The target was a putative restriction endonuclease domain-containing protein.

Target sequence: MSISHPITADQLWKTPRDGMRHELVRGELKIMSPAGSEHGAIIAEITAFLLPFVKSHKLGTVFGAETGFKIATDPDTVRAPDVAFVRRERIPQTGLPKAFWPGAPDLAVEVVSPGDTVDEVDEKVADWLGAGTKVVWIVKPKTRTVAVHFAPNAQTILTADEEIDGGELVPGFRCRVGDLFPQ

Starting minibinder sequence: MPHLTPGERRAMKADAEALAEKYKKLTYKEVDQELNAILEKFGVDPADVDPGGTLDEPQAMFAFIEALS

Computed backbone of the complex, before any changes:
């Protein structure tokens, strides 16, 4: 059991690629198969709306899937959100680190897969917010909804005809929820 | 659910409550399957009760259960 000998973020970083997705949760390695086609397409749509806006307004850096964020230590947690955003003020003038991002993103986006359990998704939200993430978006393809979390036990559910508002985190950003999903 | 008798509404509520007690340990696929099974058992068209498809959300599930009262 890895609890008595927890895996570290450094060990994960040095692990050879095996074609699978990896996260580290409180020292325990989680291995997941590659994402499905719908999941990947939704990530691309989210990125296509968010990235150009963020760049043109110089708000920070948008990260694609499989970027590791080290959000806890001893034991270590490294989560790889589907999309992430870090505010400009937190980006070193020397550039992005080569390894995992040290700390939580300001925005984490998770696209739900049919094989995820409800508890697993709730745990991700709690982990992000507990580590300092300001907003978590939970994108559900089946319902074509986005749940916006500002606190672990509170959410606002946006349906397909409603808009995501970037709020103070991504000022001026608005995006129709339905536009994130393949037609 | 206008076509359900009071007894049918109570039975459907009991099934929904049972799902709500275990749903956190289920995958989203399994939640969908269990919900559809409940709807089919009582002859309820999903379009009539969940046109937005949000019943796998905790708040929506609680509201649905309350409406069956």
């Amino acid at each position: 059991m890895s609890i008595s000998h927890p895996i570290t973020a450094d060990q994960l970083w040095k692990t050879p690629r095996d074609g699978m997705r990896h996260e580290l949760v409180r020292g325990e390695l989680k291995i997941m198969s590659p994402a499905g086609s719908e999941h990947g397409a939704i990530i691309a749509e989210i990125t296509a709306f968010l990235l150009p806006f963020v760049k043109s307004h110089k708000l920070g850096t948008v990260f694609g899937a499989e970027t590791g964020f080290k959000i806890a230590t001893d034991p270590d947690t490294v989560r790889a959100p589907d999309v992430a955003f870090v505010r400009r003020e937190r980006i070193p003038q020397t550039g992005l680190p080569k390894a995992f991002w040290p700390g939580a993103p300001d925005l984490a986006v998770e696209v739900v897969s049919p094989g995820d359990t409800v508890d697993e998704v709730d745990e991700k939200v709690a982990d992000w917010l507990g580590a300092g993430t300001k907003v978590v978006w939970i994108v559900k393809p089946k319902t074509r909804t986005v749940a916006v979390h500002f606190a672990p036990n509170a959410q606002t559910i946006l349906t397909a005809d409603e808009e995501i508002d970037g709020g103070e985190l991504v000022p001026g950003f608005r995006c129709r929820v339905g536009d994130l999903f393949p037609q | 659910m206008p076509h359900l008798t009071p007894g049918e509404r109570r039975a459907m509520k009991a099934d929904a409550e049972a799902l709500a007690e275990k749903y956190k340990k289920l995958t989203y696929k399994e939640v969908d399957q269990e919900l559809n099974a409940i709807l089919e058992k009582f002859g309820v068209d999903p379009a009539d009760v969940d046109p937005g498809g949000t019943l796998d959300e905790p708040q929506a599930m609680f509201a649905f259960i309350e409406a069956l009262s």

All structures and binding effects described here were predicted by computation, and none was measured.

## Step 1: Tyr23Phe

Tyr23, in the binder's first helix, rested against target Val118. With phenylalanine in its place, predicted affinity fell. The new ring only grazed Val118, although binder Lys24 gained contact with target Asp119 and binder Asp56 paired with target Lys140. The hydroxyl may have helped position the ring. The starting design remained the parent sequence, the best so far and the basis for the next substitution.

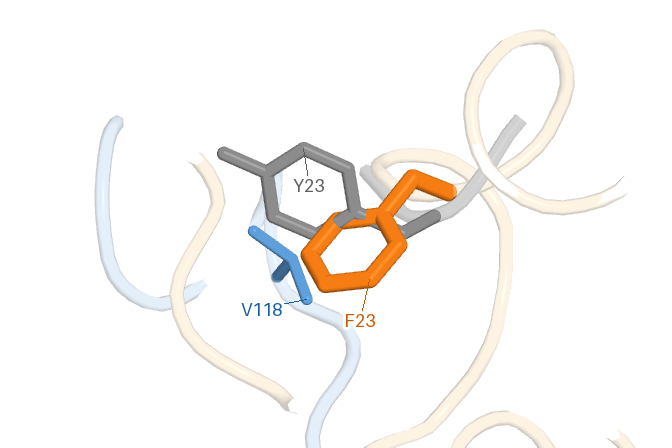
Tyr23Phe beside target Val118, with the old side chain in gray, the new one in orange and the target in blue. Here and below, any dashes link polar atoms that lie close in one sampled model; the description keeps to bonds found in a majority of the models.

## Step 2: Val31Leu

Leucine replaced Val31, a residue of the binder's second helix that lay at the edge of contact with target Val118. The variant was predicted to bind more tightly and became the parent sequence. Leu31 was just as marginal to the interface, so target contacts did not explain the gain. Its longer side chain may have improved packing within the binder.

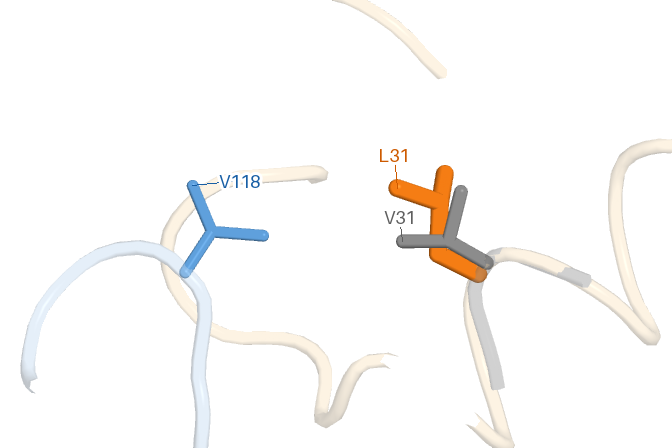
Val31Leu near target Val118.

## Step 3: Tyr28Val

Binder Tyr28, at the start of the second helix, lay against target Val112, Asp116, Thr117, Val118, Val121 and Lys140, and formed backbone hydrogen bonds with Pro114 and Asp116. Shrinking it to valine left predicted affinity about the same, and tyrosine stayed.

Val28 lost the ring's contacts but touched Pro114 and kept both hydrogen bonds. Binder Asp56 took over from Glu57 in pairing with target Lys140. The preserved backbone bonds and this rearrangement may have cushioned the loss.

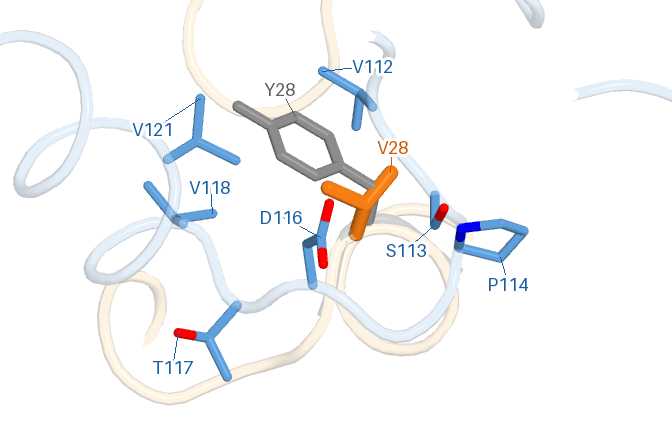
Tyr28Val with target Val112, Ser113, Pro114, Asp116, Thr117, Val118 and Val121.

## Step 4: Leu26Ala

Leu26, in the loop between the binder's first two helices, made a main-chain hydrogen bond with target Val118. Trimming it to alanine was expected to reduce affinity greatly, and the substitution was dropped. The bond survived, while binder Thr54 and Glu57 lost packing against target Thr143 and Lys140, respectively. The leucine side chain probably supported the loop from within the binder, a job for which a methyl group would be too small.

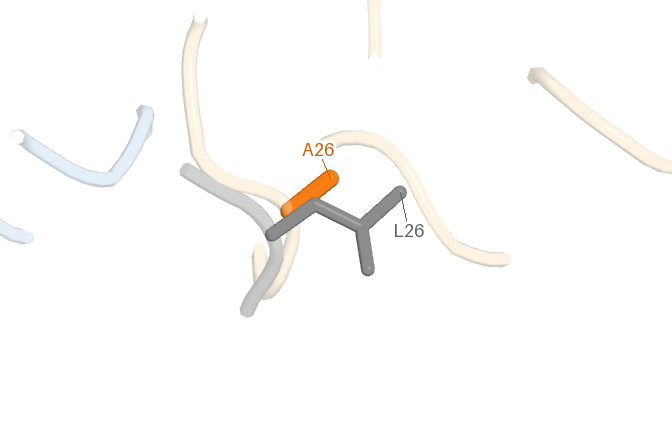
Leu26Ala, with no target residue close enough to be drawn.

## Step 5: Glu57Lys

This substitution reversed the charge of Glu57, in the binder's third helix, which formed a salt bridge with target Lys140 and touched Ile157. Predicted affinity hardly moved, so the parent sequence was retained. Lys57 found no lasting partner on the target, but binder Asp56 now paired with Lys140. One acid apparently could stand in for its neighbor.

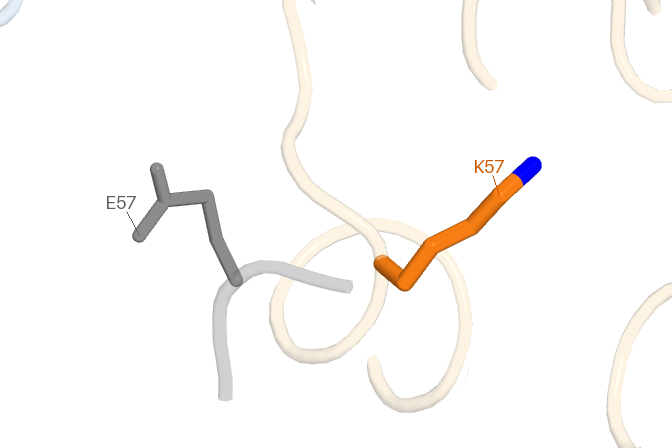
Glu57Lys, with the old binder overlaid on the new pose and no target residue near enough to show.

## Step 6: Tyr23Trp/Gly53Ala

Binder Tyr23, which leaned on target Val118, became tryptophan, and binder Gly53, a loop residue that skimmed target Lys142 and Thr143, became alanine. Together they made little difference to predicted affinity, and neither was kept. Trp23 still lay against Val118, whereas Ala53 had no persistent target contact. A larger ring seemed to fit at position 23, though opposing effects of the two substitutions could not be excluded.

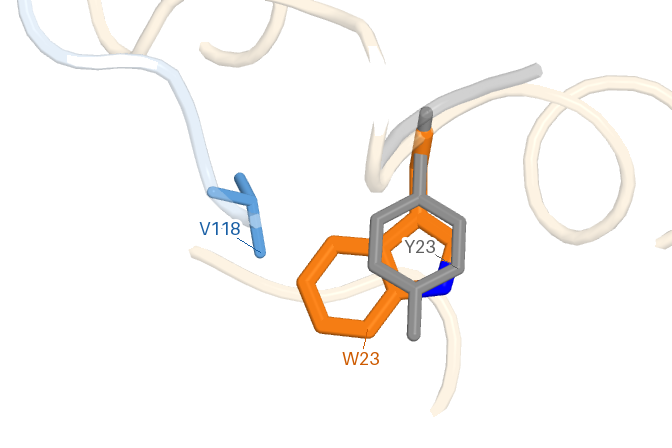
Tyr23Trp next to target Val118.

## Step 7: Leu26Ser

Serine was placed at binder Leu26, whose link to the target was its backbone hydrogen bond with Val118. Predicted affinity decreased, and leucine was retained. Ser26 preserved the bond, and the contacts elsewhere shifted as they had with alanine. Both results suggested that the loop depended on leucine's hydrophobic bulk, which neither small residue supplied.

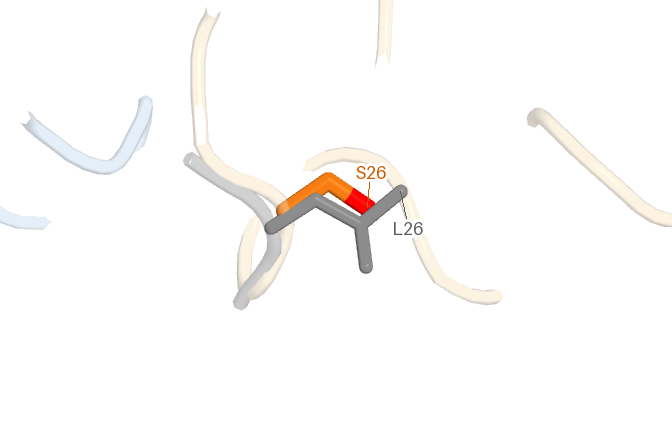
Leu26Ser, with no target residue within drawing distance.

## Step 8: Phe64Leu

Phe64, in the binder's third helix, had no consistent contact with the target. Exchanging it for leucine was expected to enhance affinity, and this substitution joined Val31Leu in the parent sequence.

Leu64 did not engage the target either, but the interface shifted. Binder Pro58 settled against target Val118, and binder Asp56 replaced Glu57 as the salt-bridge partner of target Lys140. Binder Thr54 left target Thr143. The smaller side chain may have let the third helix sit differently, acting on the interface from a distance.

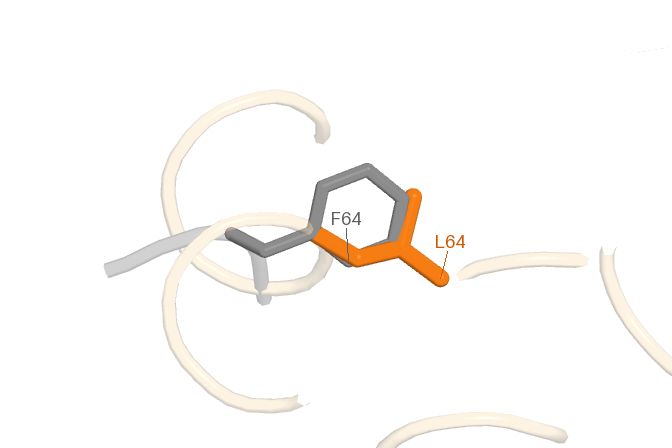
Phe64Leu, with the old binder superimposed on the new pose and no target residue close enough to appear.

## Step 9: Lys24Tyr/Thr27Ser

Binder Lys24, late in the first helix, touched target Asp119 and shared a backbone hydrogen bond with it. Thr27, in the following loop, hydrogen-bonded to the backbone of target Pro114 and contacted Gly115 and Asp116. With tyrosine and serine at these positions, the design was predicted to bind more weakly and was set aside.

Tyr24 kept the lysine's contacts, while Ser27 kept all of threonine's except Asp116. Losing a methyl group, or a positive charge near acidic Asp119, could each have contributed.

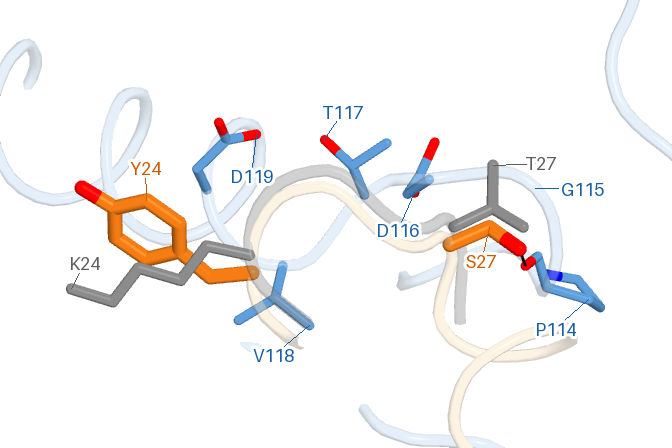
Lys24Tyr/Thr27Ser along the target stretch from Pro114 to Asp119.

## Step 10: Lys25Arg/Glu57Phe

Binder Lys25 formed a salt bridge with target Asp119, and binder Glu57 by now formed one with target Lys142. When they became arginine and phenylalanine, predicted affinity fell, leaving the parent sequence unchanged. Arg25 only brushed target Thr117 and Asp119, and Phe57 lay against Lys142 with no charge to offer it. The loss of two ion pairs was a plausible cause, but the cost could not be assigned to either substitution.

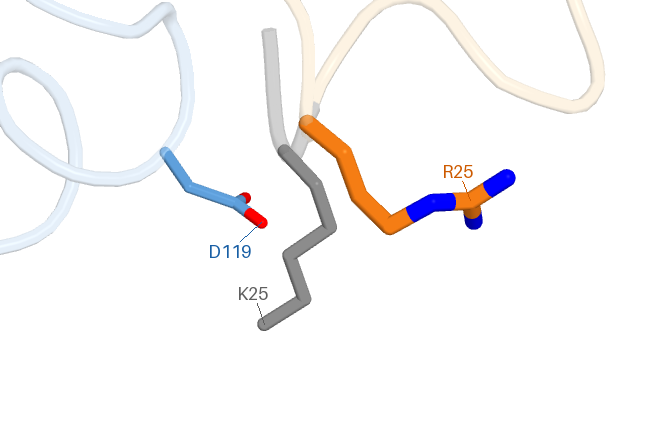
Lys25Arg beside target Asp119.

## Step 11: Asp32Asn

Asp32, in the binder's second helix, was salt-bridged to target Lys142 and was swapped for its neutral amide counterpart. The variant was predicted to bind about as tightly as the parent sequence and was not adopted. Asn32 made only glancing contact with Lys142. The bridge probably contributed little on balance, as is common when water competes for surface charges.

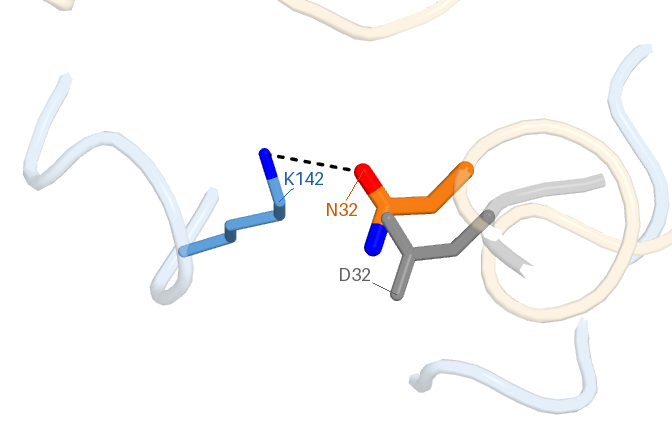
Asp32Asn near target Lys142.

## Step 12: Asp56Ile

Isoleucine replaced Asp56, in the loop before the binder's third helix, where the acid lay against target Lys140 and paired with its charge. This was expected to reduce affinity, so aspartate stayed. Ile56 touched Lys140 and also target Ile157, but the added hydrophobic contact apparently did not make up for the missing salt bridge.

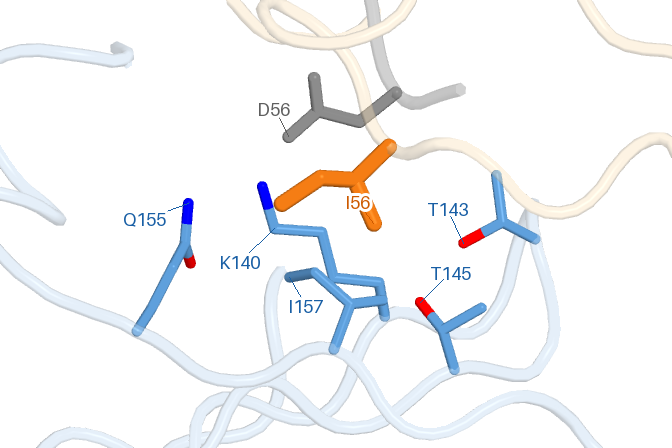
Asp56Ile with target Lys140, Thr143, Thr145, Gln155 and Ile157.

## Step 13: Glu57Asn

Binder Glu57, paired with target Lys142, was changed to the shorter, uncharged asparagine. Predicted affinity decreased, and the substitution was discarded. Asn57 had no stable target contact, and binder Pro58 came away from target Val118, although binder Lys24 gained a salt bridge with target Asp122. Since lysine had been tolerated here in an earlier parent sequence, the disturbance at Pro58 may have mattered more than the lost charge.

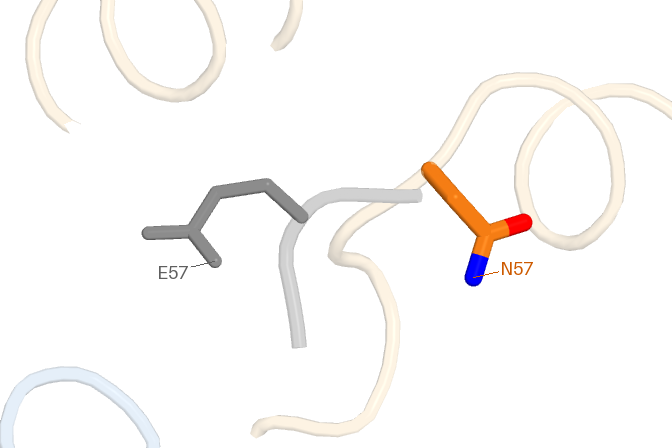
Glu57Asn, with the old binder placed over the new pose and no target residue near enough to draw.

## Step 14: Leu26Tyr/Tyr28Asn

Binder Leu26, backbone-bonded to target Val118, became tyrosine. Binder Tyr28, which contacted target Val112, Pro114, Asp116, Thr117, Val118 and Val121, became asparagine. Predicted affinity fell sharply, and neither substitution was carried forward.

The backbone bonds persisted at both positions. Asn28 added hydrogen bonds to the main chain of target Ser113 and Asp116, but its packing shrank to Pro114 alone. A polar amide may have suited the valine-rich patch poorly. However, position 28 had tolerated losing its ring and position 26 had already proved sensitive, so Leu26Tyr could also have been responsible.

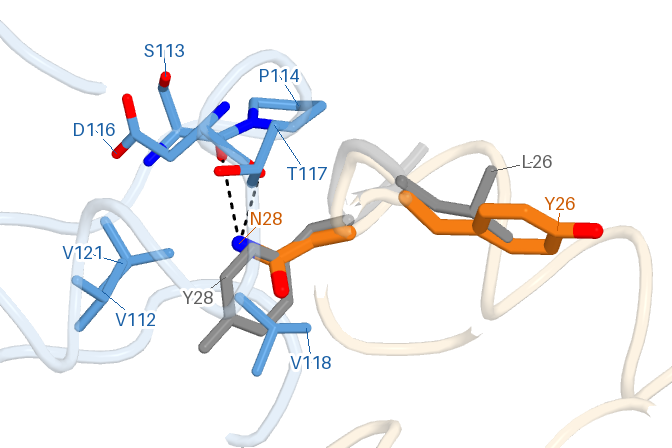
Leu26Tyr/Tyr28Asn with target Val112, Ser113, Pro114, Asp116, Thr117, Val118 and Val121.

## Step 15: Lys29Ala/Glu57Gly

Lys29, in the binder's second helix, rested on target Pro114 and formed a backbone hydrogen bond with it, while binder Glu57 paired with target Lys142. They were cut back to alanine and glycine. Predicted affinity rose, and both substitutions entered the parent sequence.

Ala29 kept both interactions with Pro114, and Gly57 made no lasting target contact, so no new contact explained the gain. Alanine may have steadied the helix, or glycine may have eased the turn between binder Asp56 and Pro58. Neither was tested alone.

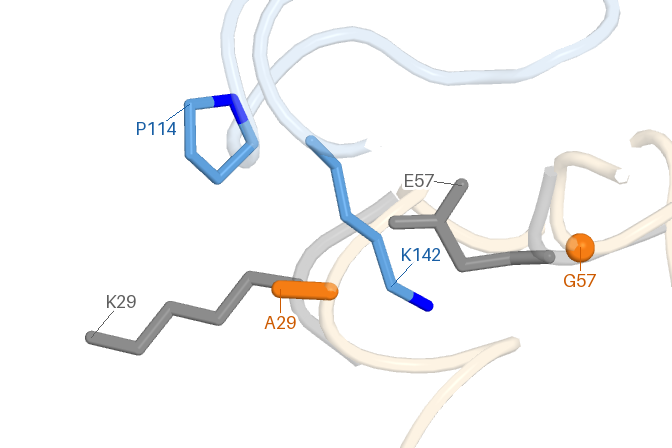
Lys29Ala/Glu57Gly with target Pro114 and Lys142.

## Step 16: Tyr28Phe

This substitution removed the hydroxyl from binder Tyr28, which sat against target Val112, Asp116, Thr117, Val118 and Val121. Predicted affinity was essentially unchanged, and the parent sequence kept tyrosine. Phe28 reproduced all these contacts, along with the backbone bonds to target Pro114 and Asp116, suggesting that the hydroxyl added little here.

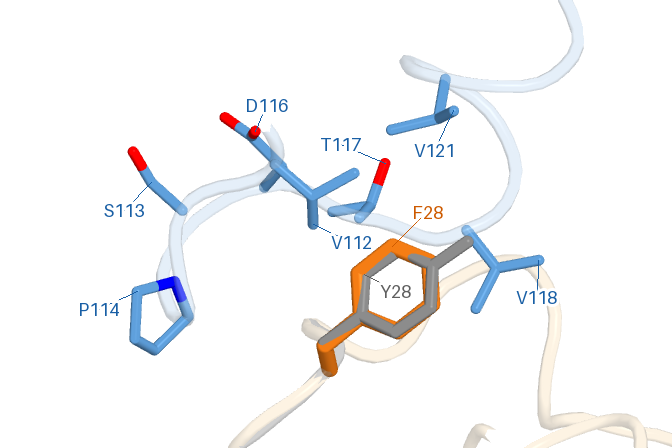
Tyr28Phe among target Val112, Ser113, Pro114, Asp116, Thr117, Val118 and Val121.

## Step 17: Ala29Phe/Asp56Glu

Two binder residues were enlarged: Ala29, which touched and backbone-bonded to target Pro114, and Asp56, which was salt-bridged to target Lys140. The resulting design was predicted to bind more weakly and was not kept.

Phe29 made the same contacts as alanine. Glu56 touched target Lys140, Lys142 and Thr143 without forming a salt bridge, and binder Gln59 gained a hydrogen bond to Lys140. Binder Tyr28 also lost its packing against target Asp116. The longer acid may have been poorly placed for pairing, or the bulky Phe29 may have nudged its neighbor.

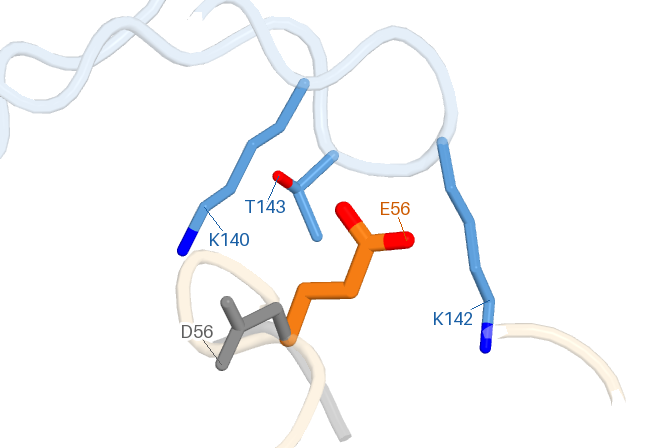
Asp56Glu beside target Lys140, Lys142 and Thr143.

## Step 18: Lys24Glu

Glutamate reversed the charge of binder Lys24, which contacted target Asp119 and hydrogen-bonded to its backbone. Predicted affinity held roughly steady, and lysine was retained. Glu24 kept the backbone bond while bringing a negative charge close to target Asp119 and Asp122. The main-chain interaction probably mattered more than the charge, with solvent perhaps screening the repulsion.

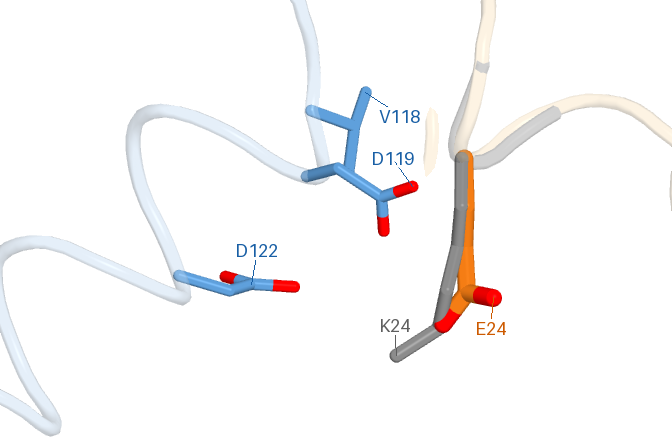
Lys24Glu near target Val118, Asp119 and Asp122.

## The final design and the target's preferences

The best design was the parent sequence from step 15, carrying Lys29Ala/Val31Leu/Glu57Gly/Phe64Leu. It was predicted to bind far more tightly than the starting design, and its interface was modelled with confidence.

Final sequence: MPHLTPGERRAMKADAEALAEKYKKLTYAELDQELNAILEKFGVDPADVDPGGTLDGPQAMFALIEALS

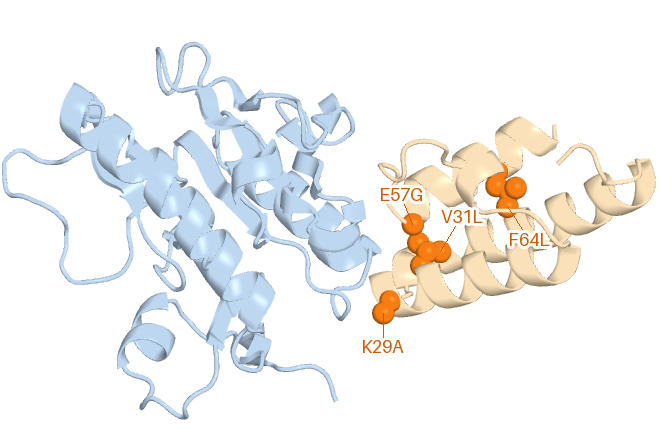
The final complex, with the target in pale blue, the binder in pale orange and the side chains that differ from the start as orange spheres.

The predictions favored a binder that held the target's Pro114 to Asp119 stretch through backbone hydrogen bonds from positions 24, 26, 28 and 29. Leucine was preferred at 26, probably as internal support. Position 28 accepted tyrosine, phenylalanine or valine, with the rings covering target Val112, Val118 and Val121. Alanine sufficed at 29, and 24 tolerated either charge. Binder Tyr23 and Pro58 added packing around target Val118, Thr27 lay along target Gly115 and Asp116, and Thr54 met target Thr145 and Thr159.

Among the salt bridges, the predictions most clearly favored an aspartate at binder position 56 facing target Lys140. Binder Lys25 paired with target Asp119 but was never varied alone, while the bridges to target Lys142 appeared individually dispensable. Leucines at binder positions 31 and 64 each raised predicted affinity with little or no target contact, pointing to the value of packing behind the interface.

The predictions argued against small residues at binder position 26, phenylalanine at 23, isoleucine at 56 and asparagine at 57. Every variant that broke the established Asp56 salt bridge had lower predicted affinity, even when the new side chain reached more of the target.